The target is a putative 5-carboxymethyl-2-hydroxymuconate delta-isomerase from Microscilla, or possibly one domain of it: MPHFVIECNQSIIERKKPEEVVQAVFDVANASGLFDVQNIKVRLNPYQYYLTANTQADFIHVFARIMEGRTTEMKSILAKKITACLVEMFPNVASVSVDVSDLEKATYCNKRMLS

The starting design is a 72-residue minibinder: NNSSPAYRQRLRQRRLLLQRELAELQEQLAALEAAGDGASADEIKMLRGFVRFYKSQLVEVRAKEREARRNQ

Predicted starting complex, target first:
């Protein structure tokens, strides 16, 4: 059930194949041991129209939504490891950030839960 | 270019980064284990997972470094 949505400007994926970026985030998420590998979902949205620091400077942001119940410390470690991975891949991109938030059990639903 | 000076420098920089990340993880893990109570069992498991991951990445980058040296 964890979802990782990578947002970036278009020129990011012109410099590195989007498949490589998606795989790198997947591998970090899997290495954390927090998730069954079968449940990890990663996807990437490139933007053509954006501003970063009042200009078209590069950015990468990851929204990581994971099931509630992990400690703040565990979520912080996950955020830092994803960020470090992206900084290594893109050392010249100043705006790299990751946000880890909880999925509430009562309001999260998937196909398996309906049967 | 798997034998260029630029490629070899990128491999060295990646190895150094991975070594630093691994050292930091091992330091965090030692501190949690020294704290001694059960408050961080899941955190310890998570850090051990990342230790295994970075060790695996180091094996791969060192193999690429050996290959690059043979080709120069």
């Amino acid at each position: 059930m964890p979802h990782f949505v990578i947002e970036c400007n278009q020129s990011i994926i012109e410099r590195k194949k989007p498949e490589e970026v998606v795989q790198a985030v997947f591998d970090v998420a899997n290495a954390s041991g927090l998730f069954d590998v079968q449940n990890i979902k990663v996807r990437l949205n490139p933007y053509q129209y954006y501003l970063t620091a009042n200009t078209q400077a590069d950015f990468i942001h990851v929204f990581a939504r994971i099931m509630e119940g992990r400690t703040t410390e565990m979520k912080s470690i996950l955020a830092k490891k994803i960020t470090a991975c992206l900084v290594e891949m893109f050392p010249n991109v100043a705006s790299v950030s990751v946000d880890v938030s909880d999925l509430e059990k009562a309001t999260y639903c998937n196909k398996r839960m309906l049967s | 270019n798997n034998s260029s000076p630029a490629y070899r420098q990128r491999l060295r920089q990646r190895r150094l980064l991975l070594q630093r990340e691994l050292a930091e993880l091992q330091e965090q893990l030692a501190a949690l284990e020294a704290a001694g109570d059960g408050a961080s069992a899941d955190e310890i498991k998570m850090l051990r997972g990342f230790v295994r991951f970075y060790k695996s990445q180091l094996v791969e980058v060192r193999a690429k470094e050996r290959e690059a040296r043979r080709n120069q």

The site spans two stretches of the target. One has helical D27, V28, A31 and S32, followed by loop residues G33 and L34. The other has helical E73, M74, I77, L78, K81, A84, C85 and E88. All structures and effects described here come from a structure prediction model, so real binding may differ.

At the start, the binder's first helix offers R14 and L17 to target E88, and E21 and L25 to target K81. Its second helix lays M46, L47, F50 and F53 across a largely nonpolar patch, with D42, E43 and Y54 at the edges. Each variant is compared with the parent, the best design up to that point, and all swaps are in the binder.

What happens with R14->H, D42->Y and M46->N?

Prediction: The modelled interface deteriorates sharply, and the binder has no reliable placement. In the parent, R14 forms a salt bridge with target E88, D42 rests on target M74, and M46 nestles among target S32, L34, M74, I77 and L78. A short, polar asparagine probably suits that greasy pocket poorly, though any of the swaps could contribute.

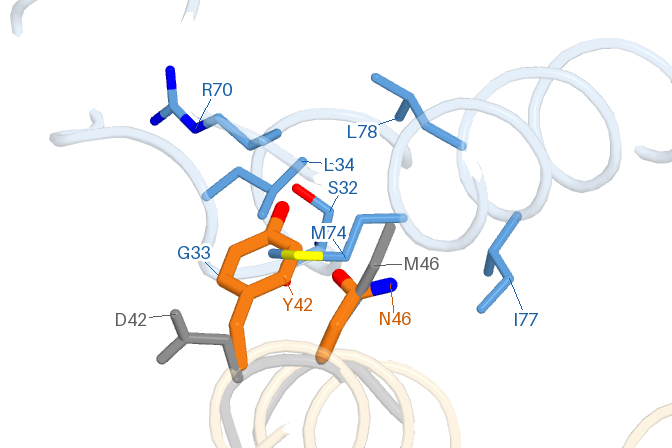
M46->N and D42->Y near target L34, M74 and I77, overlaid on the parent's pose, with old side chains gray, new ones orange and target residues blue. Only one of the repeated predictions is pictured each time, with dashes for its possible hydrogen bonds; the text counts only contacts that most of the models share.

How does the design respond to E43->S, M46->L and F53->M?

Prediction: This set is expected to diminish binding greatly, and the model cannot dock the variant with confidence. Serine removes a negative charge beside target E73, but the binder also gives up the ring that covers target D27, V28 and A31. Leucine keeps position 46 nonpolar, yet its branched shape may fit less well than flexible methionine.

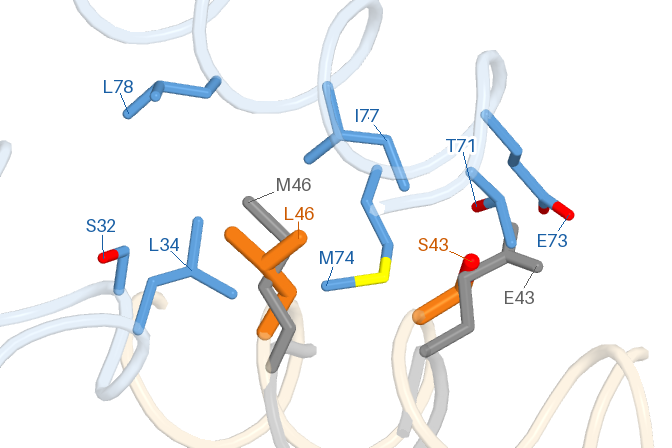
M46->L and E43->S with target L34, E73, M74 and I77.

What do R14->F, D42->P, E43->L and V51->I do together?

Prediction: They are predicted to boost binding. F14 lies against target E88 in place of the salt bridge, and P42 keeps the contact with target M74. L43 brushes target E73, M74 and I77, while position 51 has no lasting contact before or after. Relieving the repulsion between binder E43 and target E73 is a plausible cause, though it is not isolated. This variant becomes the parent.

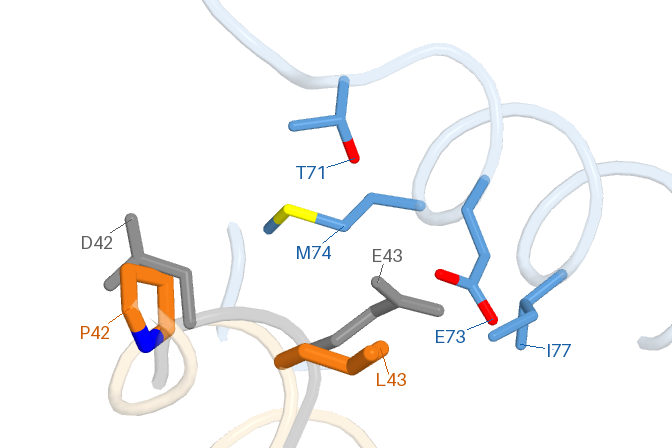
E43->L and D42->P beside target E73, M74 and I77.

What follows from F14->R, G36->A and M46->N?

Prediction: The modelled interface is much poorer. R14 regains its salt bridge to target E88, binder L43 settles against target E73, and loop position 36 stays clear of the target. N46 hydrogen-bonds to the backbone of target S32 and still meets M74, but loses L34, I77 and L78. The new bond probably cannot repay that lost nonpolar contact.

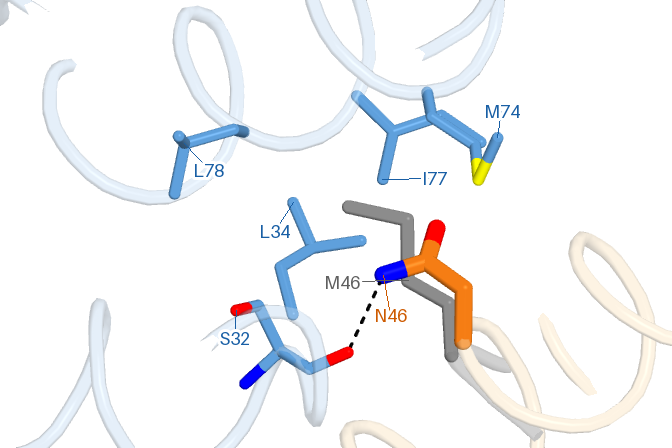
M46->N among target S32, L34, M74, I77 and L78.

How do L25->S, L47->N and G49->A fare?

Prediction: Expected binding diminishes. S25 trades nonpolar contact with target K81 for a hydrogen bond, N47 only grazes target I77 as leucine did, and A49 skims target A31 and S32. Binder L43 gains contact with target E73 and M74, but binder M46 loses target S32 and binder F53 loses target V28. The second helix may therefore sit less snugly.

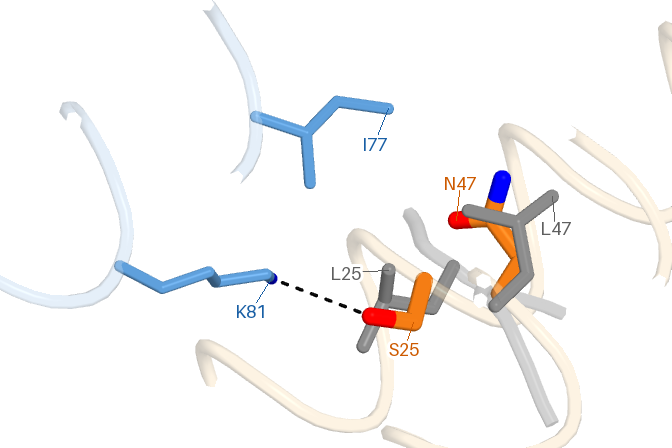
L25->S and L47->N near target I77 and K81.

What is the effect of L17->Y, L25->D and Y54->E?

Prediction: The modelled interface improves. Where L17 hardly reached target E88, the larger Y17 spreads over target A84, C85 and E88. D25 and E54 both exchange nonpolar contact with target K81 for salt bridges. Binder L43 also closes onto target E73 and I77, though binder F53 slips off target V28. Wider coverage and complementary charge may both help, and all three swaps carry forward.

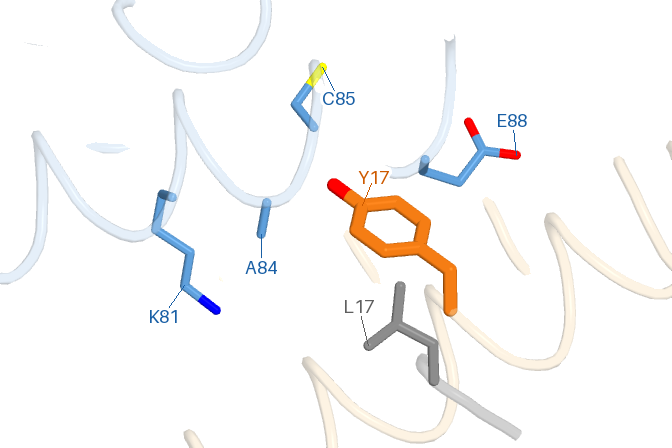
L17->Y beside target K81, A84, C85 and E88.

Where do R10->L, F14->L, L43->F and G49->P lead?

Prediction: Computed binding falls steeply, with no trustworthy docked structure. In the parent, R10 has no stable contact, F14 leans on target E88, L43 meets target E73 and I77, and G49 lies just by target A31. Proline lacks the backbone hydrogen that a helix needs, so P49 may distort the stretch carrying binder M46 and F50. The other swaps cannot be cleared, however.

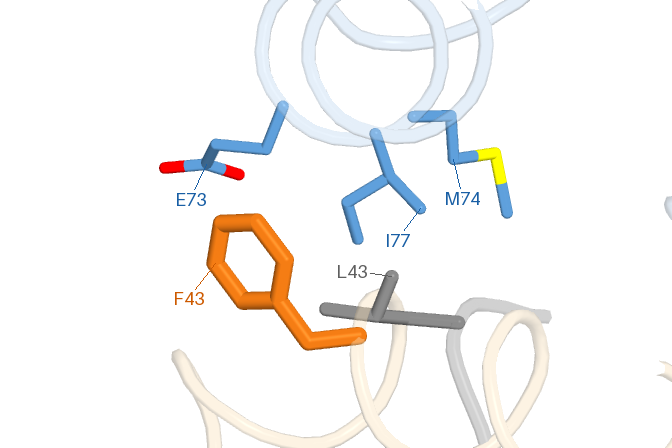
L43->F next to target E73, M74 and I77.

What about E24->Y, M46->L and F50->W?

Prediction: The modelled interface deteriorates badly, leaving the binder's position uncertain. E24 has no regular partner in the parent, whereas F50 sits among target V28, A31, S32, I77 and K81, right beside binder M46. Both replacements in this core are hydrophobic, which suggests that shape matters as well as greasiness.

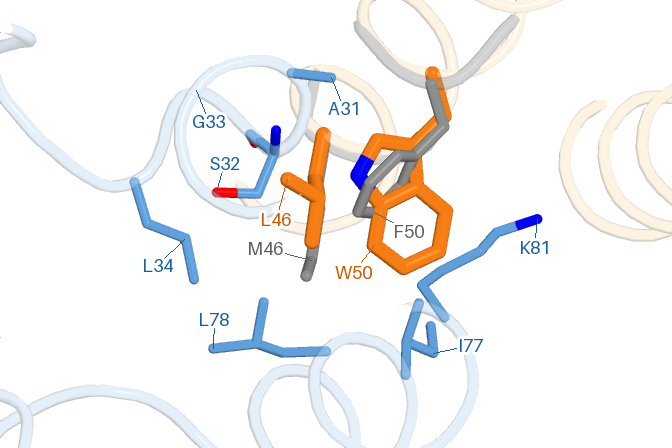
F50->W and M46->L, superimposed on the parent's pose, near target A31, L34, I77 and K81.

What comes of Q13->S, G49->N and E54->Y?

Prediction: This combination is predicted to boost binding. N49 hydrogen-bonds to the backbone of target S32, where glycine had only a faint contact with A31. Y54 gives up the salt bridge and lies along target K81 again, which still has binder E21 and D25 as partners. S13, like the glutamine before it, scarcely meets target E88, but binder F14 gains a backbone hydrogen bond to that residue. The added hydrogen bonds may explain the gain, and this is the new parent.

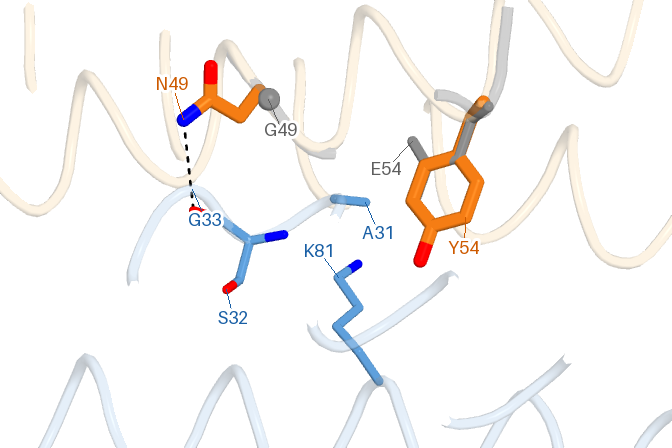
G49->N and E54->Y with target A31, S32, G33 and K81.

How does the interface take F14->Y, Y17->K, D25->E and Q28->Y?

Prediction: It deteriorates in the model. Y14 stays against target E88 without the backbone hydrogen bond, and K17 only brushes target A84 and E88. E25 keeps the salt bridge to target K81, and binder Y28 keeps glutamine's hydrogen bond to target E73. Elsewhere, binder E21, L43 and M46 lose target K81, I77 and S32, respectively. Removing the ring at 17 is one likely cost.

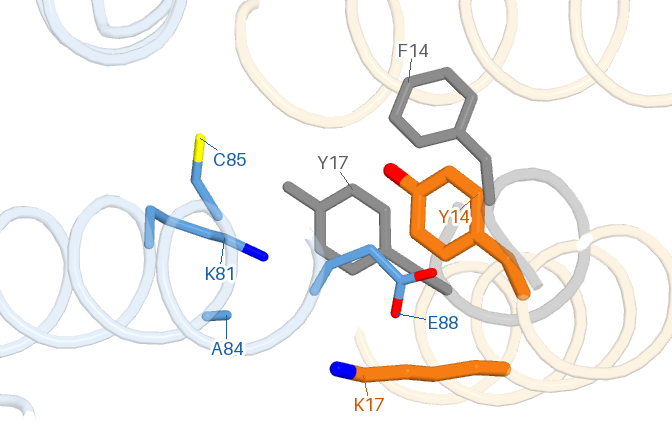
Y17->K and F14->Y near target A84, C85 and E88.

What do L43->I, M46->E, L47->N and F50->Q bring?

Prediction: They are expected to diminish binding severely, and no dependable binding arrangement emerges. In the parent, all four positions touch target I77, L47 only lightly. Three become polar or charged, which probably leaves the target's hydrophobic patch without a matching surface.

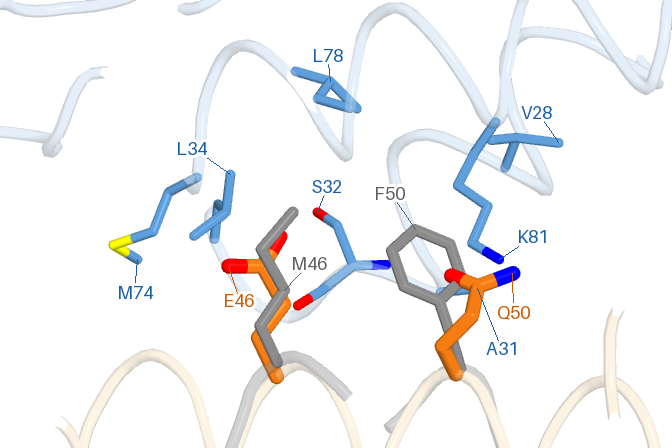
F50->Q and M46->E, laid over the parent's pose, among target V28, L34, M74 and L78.

What is the result of Y17->E, Q28->E, L43->F and F53->L?

Prediction: Modelled binding drops a long way. E17 loses target A84 and C85 and meets only E88, a like charge. Binder E28 no longer bonds to target E73, also acidic, and L53 keeps target A31 but not D27. F43 preserves leucine's contacts, while the hydrogen bonds from binder F14 and N49 disappear. Charge repulsion and reduced coverage are both plausible causes.

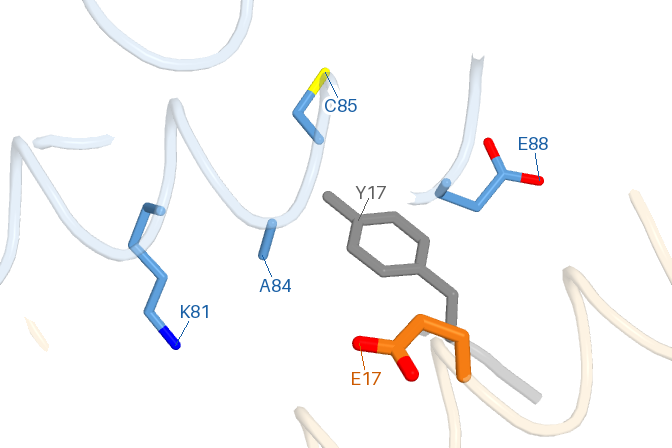
Y17->E beside target A84, C85 and E88.

How do Q28->Y, M46->E and F50->S play out?

Prediction: The computed interface is far poorer, and the model is unsure where the binder goes. Tyrosine at binder position 28 held the hydrogen bond to target E73 in an earlier variant, so suspicion falls on the core. Glutamate would bring charge beside target L34 and L78, and serine would leave most of the space under F50's ring empty.

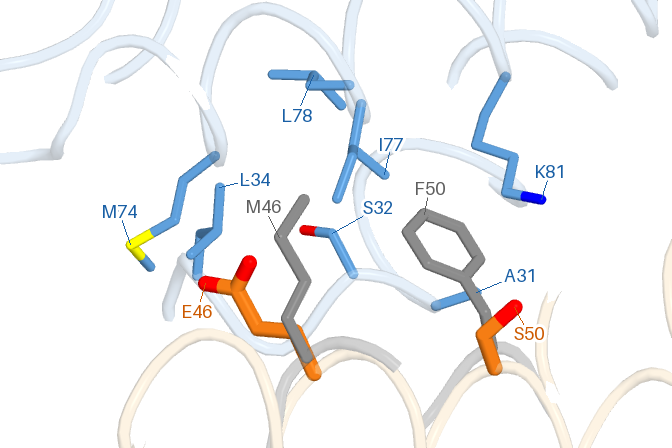
M46->E and F50->S, placed on the parent's pose, near target A31, L34, I77 and L78.

What happens under L43->Y, M46->E and F50->L?

Prediction: A large loss of binding is expected, without a credible docked position. Tyrosine adds bulk where L43 meets target E73 and I77. Leucine keeps position 50 nonpolar, but may not span the gap from target V28 to K81. Burying a charge at 46 is probably costly as well.

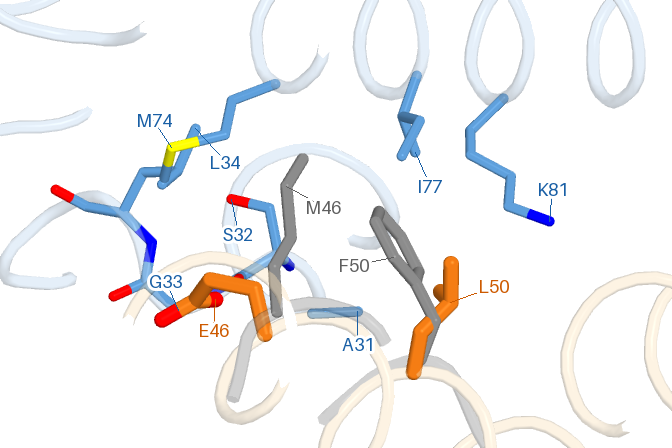
F50->L and M46->E, overlaid on the parent's pose, with target A31, L34, M74 and I77.

What do E21->D, D25->E and L47->M change?

Prediction: The modelled interface deteriorates markedly. The shorter D21 loses its salt bridge and only skims target K81 and A84. E25 keeps its own bridge, and M47 touches target I77 as lightly as leucine did. Binder Y54 gains a hydrogen bond to target K81, but binder Y17 loses target C85 and binder Q28 loses target E73. Side-chain reach seems to matter, although these shifts do not fully explain so large a drop.

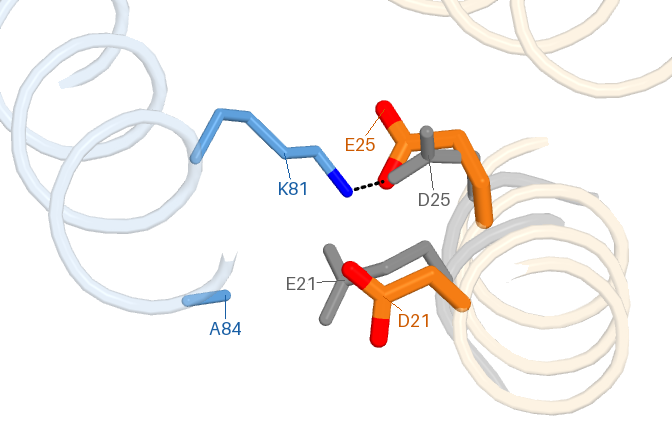
E21->D and D25->E near target K81 and A84.

How does the binder fare with P42->A, M46->E, F50->E and F53->Y?

Prediction: Computed binding is greatly diminished, and the complex cannot be modelled reliably. Alanine replaces the proline resting on target M74, and tyrosine adds a hydroxyl near target D27 and A31. The likelier trouble is the pair of negative charges aimed at the nonpolar patch around target L34, I77 and L78.

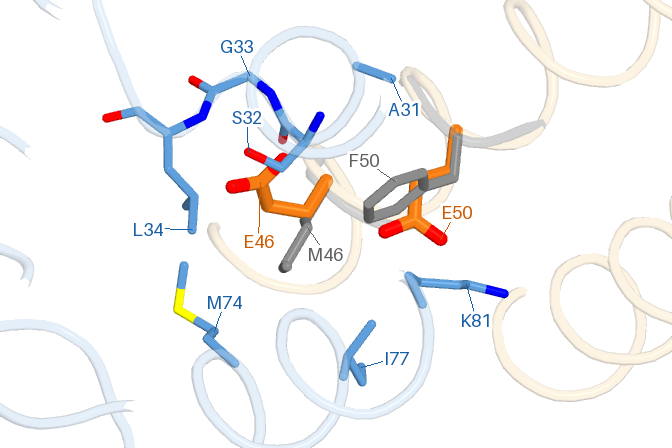
F50->E and M46->E, superimposed on the parent's pose, near target A31, L34, M74 and I77.

The best design overall is the variant made with Q13->S, G49->N and E54->Y: NNSSPAYRQRLRSFRLYLQRELAEDQEQLAALEAAGDGASAPLIKMLRNFIRFYKSQLVEVRAKEREARRNQ

Relative to the start, it carries Q13->S, R14->F, L17->Y, L25->D, D42->P, E43->L, G49->N and V51->I, with tyrosine restored at 54. Its predicted binding is far better, and its interface is modelled with confidence.

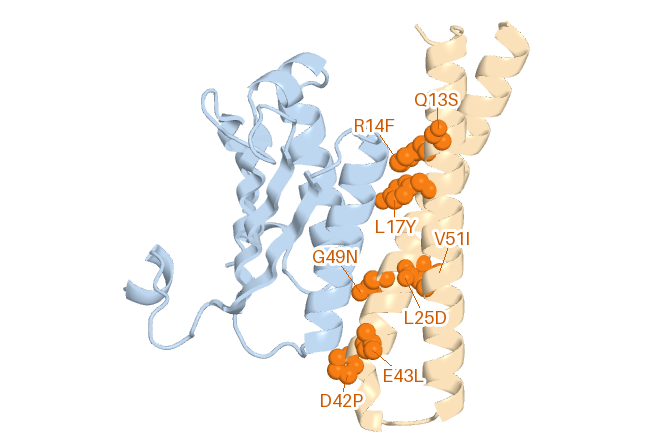
The whole final complex, with the target pale blue, the binder pale orange and side chains that differ from the start as orange spheres.

The predictions favor a hydrophobic core on the binder's second helix: methionine at 46 against target L34, M74, I77 and L78, and phenylalanines at 50 and 53 toward target A31 and its neighbors. Every variant that changes one of these fares far worse, although F50 never changes without M46. Around that core, they favor proline at 42 on target M74, leucine at 43 by target E73 and I77, asparagine at 49 for the backbone of target S32, and tyrosine at 54 along target K81.

On the first helix, they favor aromatic rings at 14 and 17 near target E88, glutamate at 21 and aspartate at 25 for target K81, and a hydrogen-bonding side chain at 28 for target E73. They disfavor polar or reshaped core residues, acids facing target E73 or E88, a shorter acid at 21 and proline in the middle of the second helix. Because the swaps come in groups, these preferences are firmer as a pattern than at any single position.